Designing a nanobody against a Micrarchaeota lipoate--protein ligase

This site asks a binder to cover exposed aromatic rings, supply hydrogen bonds to a stretch of backbone, and accommodate both positive and negative charges close by. The target is a lipoate--protein ligase from unclassified Candidatus Micrarchaeota, and the binder is a nanobody (VHH). However plausible they seem, all structures and binding effects here were computed, not measured.

Target sequence: MRDGRNIYKAQKLIKVKVKYDDRIREIEINGDFFLHPEESIADLERMLVGVETNKEKIRQKVKEFLSSGVEAFGFDAETMSEAIIGAIKVD

Starting nanobody: QVQLVESGGGLVQAGGSLRLSCAASGFIFSDYVMAWFRRAPGKEREFVAAIYSSDGIIFYTDSVKGRFTISRDHAKNTVSLQMNSLRPEDTAVYYCAARESGPDGRGIFEYWGQGTRVTVSA

Folding the sequences together gives this model.
Amino acid sequence: MRDGRNIYKAQKLIKVKVKYDDRIREIEINGDFFLHPEESIADLERMLVGVETNKEKIRQKVKEFLSSGVEAFGFDAETMSEAIIGAIKVD
Amino acid sequence: QVQLVESGGGLVQAGGSLRLSCAASGFIFSDYVMAWFRRAPGKEREFVAAIYSSDGIIFYTDSVKGRFTISRDHAKNTVSLQMNSLRPEDTAVYYCAARESGPDGRGIFEYWGQGTRVTVSA
């Protein structure tokens, strides 16, 4: 199990901390983006647990989250997935 | 101590305009977000508009785009919401809110005003 971190500049900053192997095991997402409802970031974090450490799989999960009625400002599925994959090292 | 006081609410006919103001005092942080939220009768609070102090970036919920304009007067520490082309569904109590902005945030607004009532009649 590995630890990773990244700070990514979408329209707003995204800060990622992740524990992973072939899948995301734990993830924390912070930044100066905005969500409404604000607590929804915990839902995204929860939904990402168990997702393969693959850009497209991560992007599809973020897209699913954004389709649930959450309003998100300062990032989209592409930029959030870039922020997350950037915290993951390939050996 | 941070205090937020809204003003400018009232009764207006559909198609009309109102300008809300939020006077902020007691800020001790340099980077912040100020926002407007609203709560319609029998509904949950919803986001309306936000403005960031550091870069001036503005966000609006879709239903108000093109009709509402948020603006900030840094010198007076006020945030305004110009509401044009008002509709009955804009009827709500409007709240000013604020939070510190930064890379470790999770988007929770810590400071809230008491609200100002806006009623749009058909």

Numbering runs sequentially along each chain, without an antibody scheme. In the starting model, binder framework residues F37 and F47 covered target F34 and H36, while Y52, D55, I57 and F59 of CDR2 surrounded target K12. CDR3 hydrogen-bonded to the target backbone at I29, G31 and F33, and its D104 and R106 formed salt bridges with target K15 and E45. Each trial was made on, and compared with, the best design up to that point, called the parent sequence.

1. G105T in CDR3 left predicted affinity about the same. Threonine kept glycine's backbone hydrogen bond with target G31 and added a side-chain bond to that backbone. Target N30 meanwhile traded its bond with binder D104 for one with R106. The change was not kept.

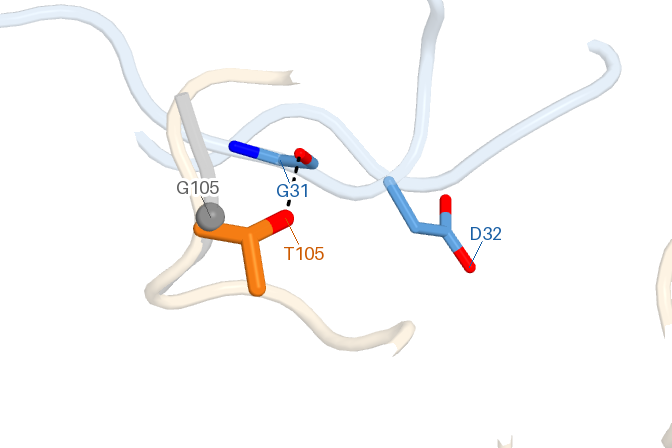
G105T is shown near target G31 and D32, with the old side chain gray, the new one orange and target residues blue. Only one of the repeated predictions is pictured each time, with dashes for its possible hydrogen bonds; only those that persist from model to model count as bonds in the text.

2. I57S in CDR2 was computed to be roughly neutral. Isoleucine had rested against target K12, whereas serine hydrogen-bonded to it. Lysine offers both a hydrocarbon stem and a polar tip, so the two contacts may have been of similar value. The parent sequence stayed as it was.

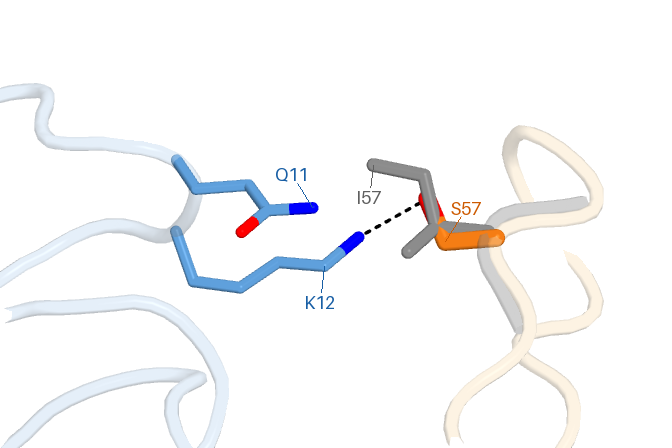
I57S is shown beside target Q11 and K12.

3. D55G in CDR2 was predicted to diminish binding. The salt bridge to target K12 disappeared, and glycine made no lasting contact in its place. New bonds from binder R99 and G102 to target D32 apparently could not repay the loss, and aspartate stayed.

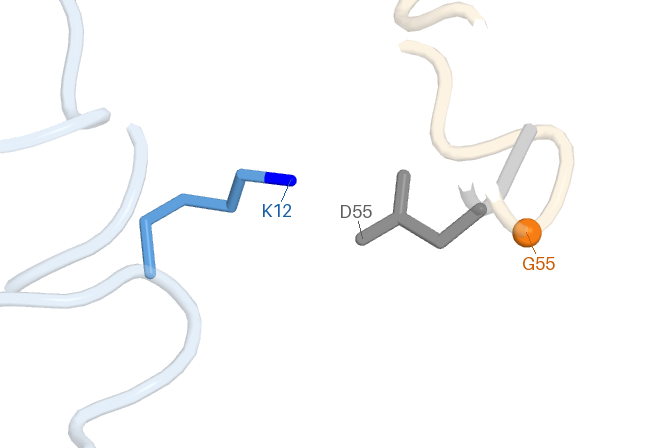
D55G appears with target K12.

4. With F59Y in CDR2, predicted affinity was essentially unchanged. The ring still lay against target Q11, K12 and F73, and the new hydroxyl hydrogen-bonded to Q11. Such a bond may gain little when it merely replaces bonds to water. Phenylalanine was retained.

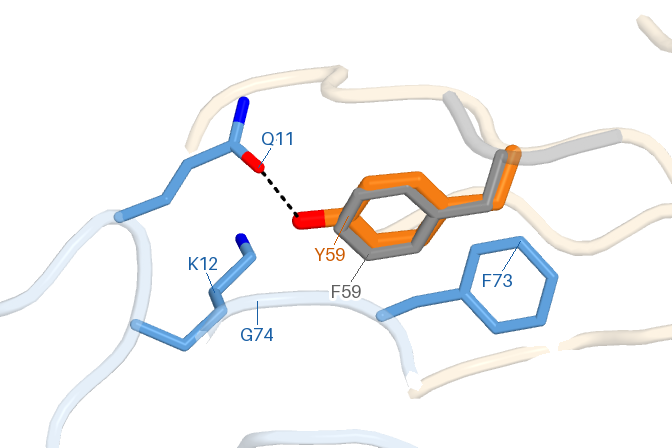
F59Y is shown among target Q11, K12, F73 and G74.

5. The F59L variant was predicted to bind more weakly and was set aside. Leucine touched target F34 and F73 but gave up Q11 and K12. Since tyrosine was tolerated, the position seemed to need an aromatic ring broad enough to span the target loop and F73.

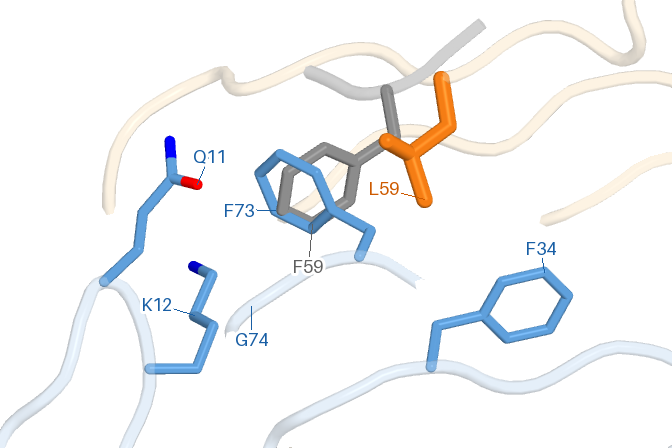
F59L is shown with target Q11, K12, F34 and F73.

6. S101L in CDR3 was predicted to boost binding. Serine had only grazed target D32, while leucine packed against it. Binder A50, Y52 and F59 also settled onto target F34, although F37 left that ring, Y52 stopped packing on target D32, and P103 lost its backbone bond to target G31. The gain may have come from both leucine's larger surface and this repacking. L101 entered the parent sequence.

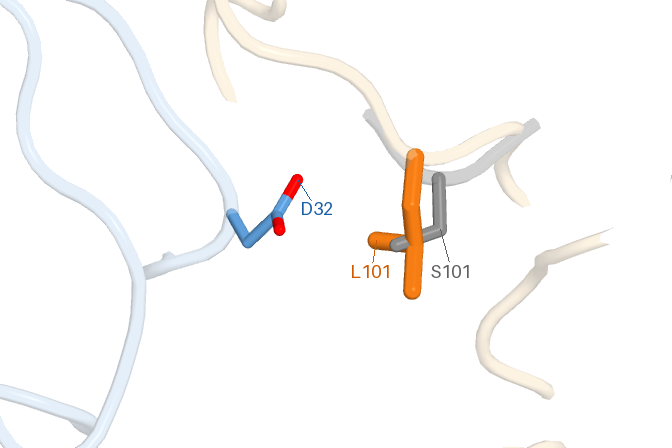
S101L appears next to target D32.

7. Together, A50Y, D104K, G105M and F109I were computed to be strongly unfavorable and were discarded. In the parent sequence, A50 touched target F34, D104 paired with target K15, G105 bonded to the target G31 backbone, and F109 brushed target F34 and E38. The variant could not be placed reliably on the target. Repulsion from K15 and crowding at position 50 or 105 were plausible causes, but no single change could be blamed.

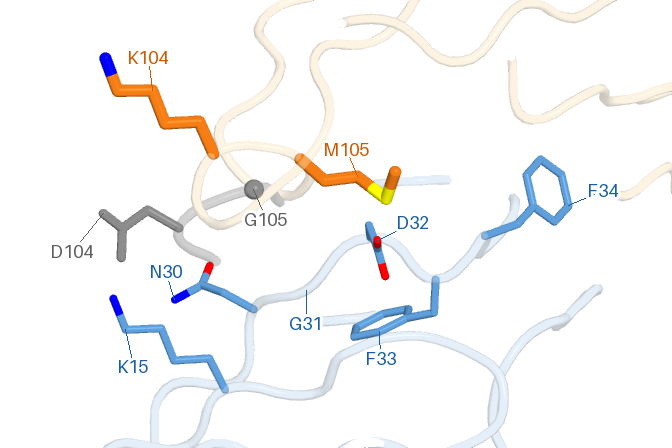
G105M and D104K are shown with target K15 and N30 through F34.

8. Y52E in CDR2 made predicted affinity far lower. Tyrosine had packed against target K12 and F34 and hydrogen-bonded to the D32 backbone; with glutamate, no dependable binding mode emerged. Removing the ring while bringing a negative charge toward D32 probably outweighed any attraction to K12. Tyrosine stayed.

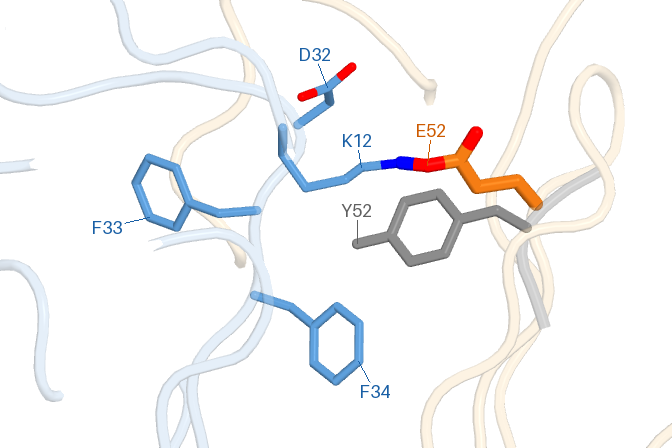
Y52E is shown with target K12, D32, F33 and F34.

9. With I108Y in CDR3, the modelled interface improved. Isoleucine had scarcely reached target E38, but tyrosine lay against both E38 and E39, and binder R106 gained packing on target I41. A long ring with a polar tip likely suited this acidic surface, covering the glutamate stems while remaining compatible with water. Y108 joined L101 in the parent sequence.

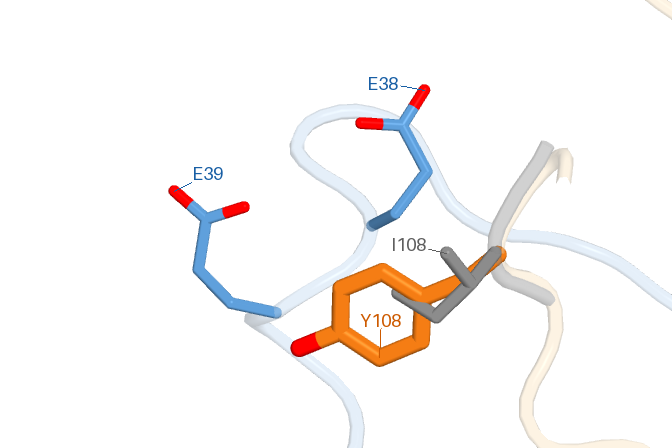
I108Y appears beside target E38 and E39.

10. D55R was predicted to diminish binding sharply and was dropped. The salt bridge to target K12 was lost, and arginine found no stable partner. Binder R99 also let go of target D32, and Y108 of target E39. As with glycine, the missing acid probably mattered, perhaps now compounded by a positive charge near the lysine.

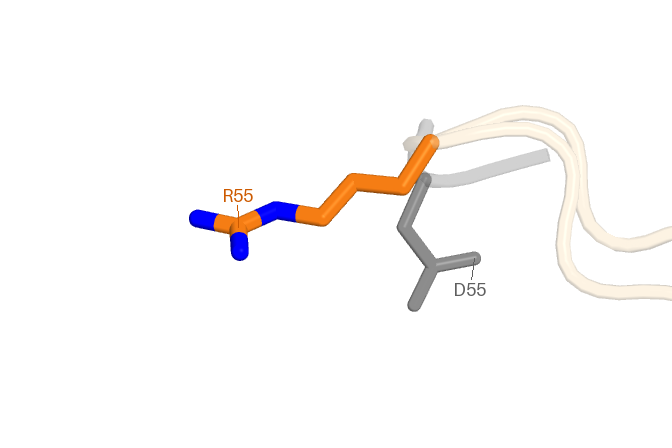
D55R is shown with the old binder laid onto the new pose and no target residue close enough to draw.

11. R99K in CDR3 was computed to be unfavorable. Arginine had hydrogen-bonded to the backbone of target G31, D32 and F33 and packed on D32, but lysine kept only the G31 bond. Its single amine presumably could not span as much backbone as the broad guanidinium group. Packing on target E39 and I41 was also lost elsewhere, and the parent sequence was unchanged.

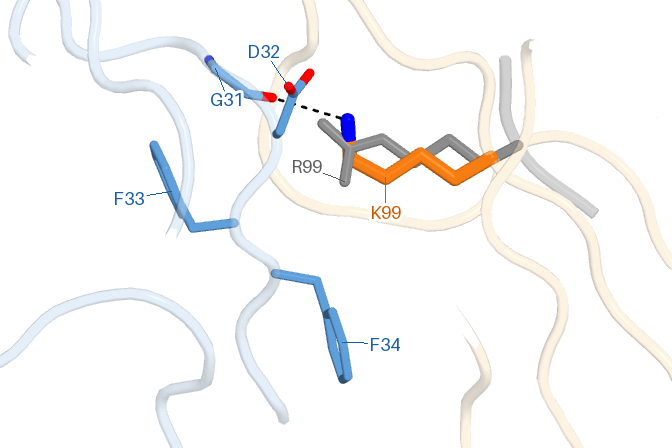
R99K is shown along target G31 through F34.

12. G105T, now on the parent sequence containing L101 and Y108, gave lower predicted affinity and was not adopted. Threonine again added a bond to the target G31 backbone. However, binder positions 104 and 105 both lost backbone bonds to target N30, and R106 left target I41. Those losses may explain why a previously neutral change carried a cost here.

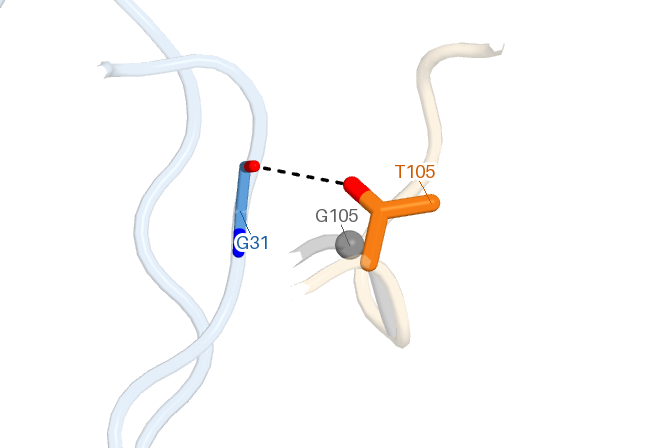
G105T appears with target G31.

13. The Y52D variant was predicted to bind far more weakly and was rejected. Tyrosine had contacted target K12, D32 and F34, whereas the aspartate variant had no trustworthy placement. Both acidic replacements thus fared alike, consistent with a need for the ring, an intolerance of negative charge, or both.

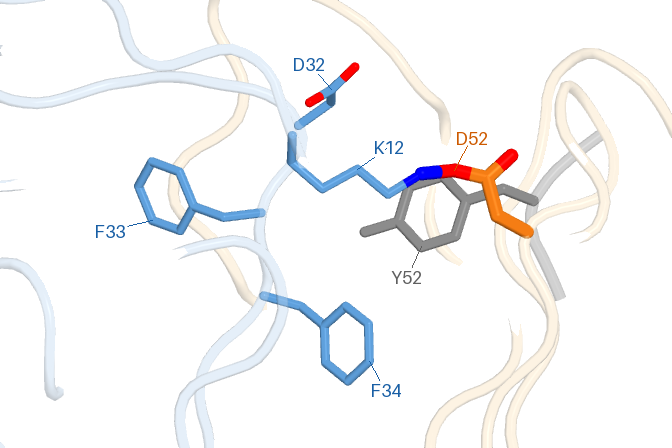
Y52D is shown among target K12, D32, F33 and F34.

14. With G107V in CDR3, the modelled interface deteriorated severely. Glycine had lightly touched target F33, F34 and E38, while valine packed on N30, F33 and I41. New hydrogen bonds appeared elsewhere, but binder R45, F47 and A50 lost contacts with target H36, F73 and F34, respectively. The added bulk may have levered the nanobody off the aromatic patch. Glycine was kept.

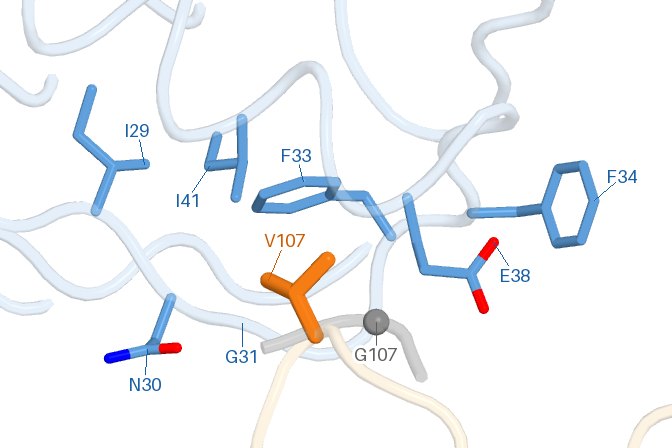
G107V is shown with nearby target residues including N30, F33, F34, E38 and I41.

15. The combination of S54D, I57S, R99K and G105T gave higher predicted affinity, and all four entered the parent sequence. S57 exchanged packing on target Q11 and K12 for a hydrogen bond to K12. K99 kept the target G31 bond and D32 packing but lost arginine's other backbone bonds, while T105 added a bond to G31. D54 sat near the like charge of target D32, where serine had made no steady contact. Elsewhere, target E71 switched its hydrogen bond from binder T61 to the F47 backbone, target N30 switched from binder D104 and G105 to R106, and binder P103 gained packing on target L13. These contacts did not clearly explain the gain. Three of the changes had been neutral or unfavorable alone and S54D was never isolated, so none could take the credit.

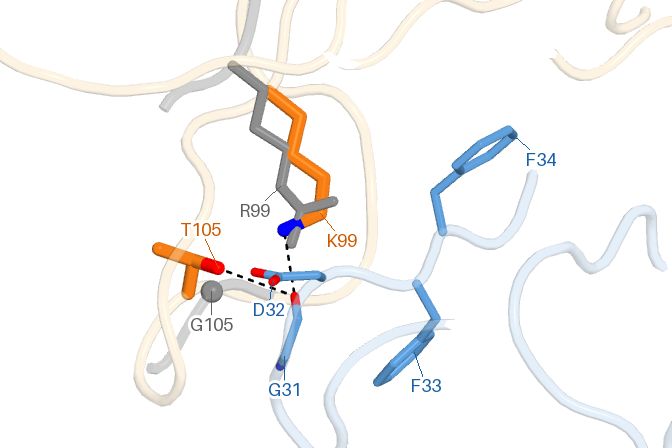
R99K and G105T are shown along target G31 through F34.

16. A50K in CDR2 was computed to be highly unfavorable. Alanine had sat against target F34, and the lysine variant yielded no convincing complex. A long, charged side chain probably could not fit against that ring or stay hydrated there. Alanine remained.

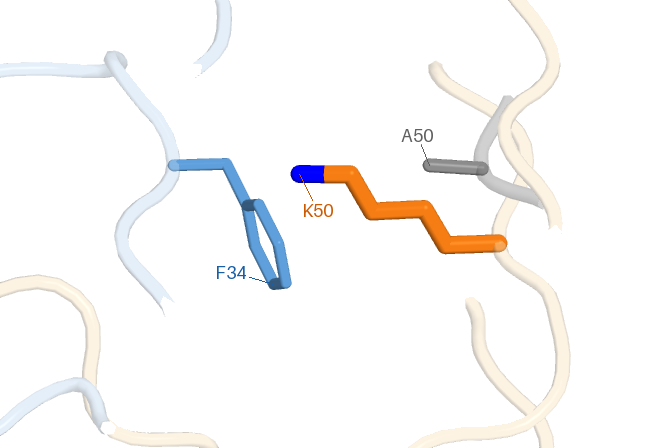
A50K appears beside target F34.

17. Y52M, K99Y, L101R and Y108F together were predicted to diminish binding greatly, and none was kept. The original residues at 52, 99 and 101 had all packed on target D32, while Y108 covered target E38 and I41. No reliable arrangement was found for the variant. Disruption around D32 was a reasonable guess, though the individual effects could not be separated.

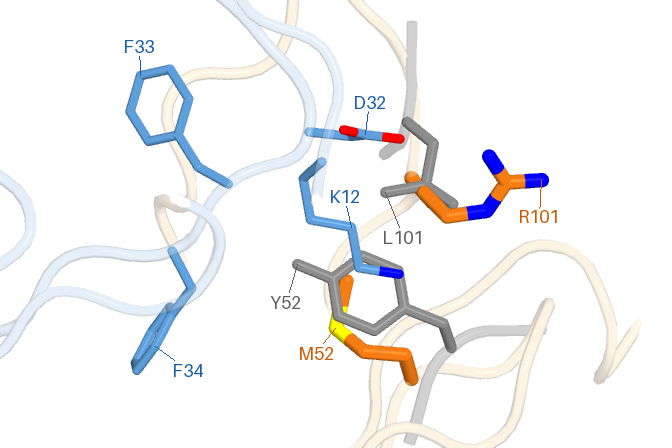
Y52M and L101R are shown with target K12, D32, F33 and F34.

18. T105S lowered predicted affinity, so threonine stayed. Serine preserved the backbone-to-backbone bond with target G31 but not the side-chain bond. Binder F59, K99 and W112 also lost packing on target F34, D32 and H36, respectively. In this background, threonine's methyl group may have helped orient the hydroxyl and the loop.

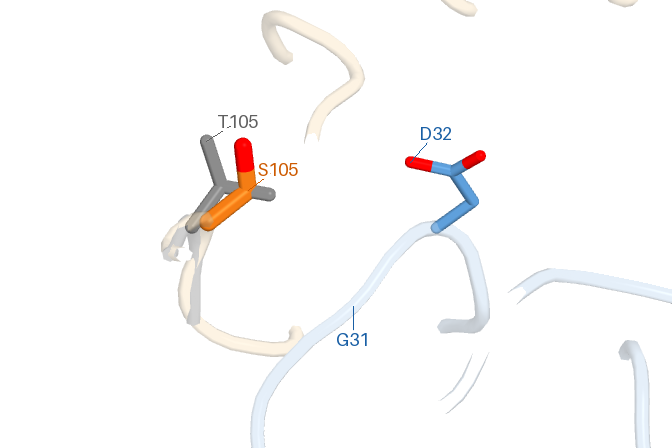
T105S appears with target G31 and D32.

19. The G102R variant in CDR3 was predicted to bind much more weakly and was discarded. Glycine's backbone had hydrogen-bonded to target D32, whereas arginine only skimmed G31. Despite some new contacts elsewhere, binder K99 lost its bond to target G31 and F59 left target F34. The loop may have depended on a backbone shape that glycine adopts most easily.

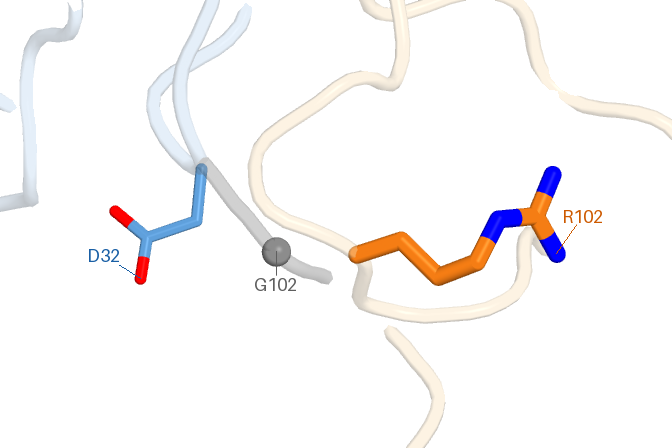
G102R is shown near target D32.

The best design came from trial 15 and carried S54D, I57S, R99K, S101L, G105T and I108Y. Its predicted affinity was far higher than that of the starting nanobody, and its interface was modelled with confidence.

Final nanobody: QVQLVESGGGLVQAGGSLRLSCAASGFIFSDYVMAWFRRAPGKEREFVAAIYSDDGSIFYTDSVKGRFTISRDHAKNTVSLQMNSLRPEDTAVYYCAAKELGPDTRGYFEYWGQGTRVTVSA

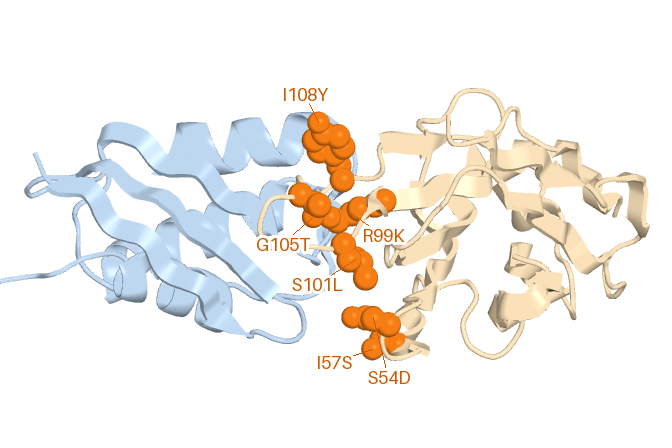
The whole final complex is shown with the target pale blue, the binder pale orange and side chains that differ from the start as orange spheres.

Around target K12, F34 and F73, the predictions favored a binder with a small residue at 50, tyrosine at 52, an acid at 55 and an aromatic ring at 59, supported by framework F47. Position 57 accepted either isoleucine or serine. In CDR3, they favored leucine at 101 against target D32 and tyrosine at 108 against target E38. Binder D104 and R106 paired with target K15 and E45, though neither was tested alone. Position 99 held the target backbone with a basic side chain, but K99 and T105 were favored only in combination with D54 and S57.

The changes to avoid, by these predictions, were lysine at 50, an acid at 52, removal or reversal of the charge at 55, loss of the ring at 59, and bulky replacements for the glycines at 102 and 107.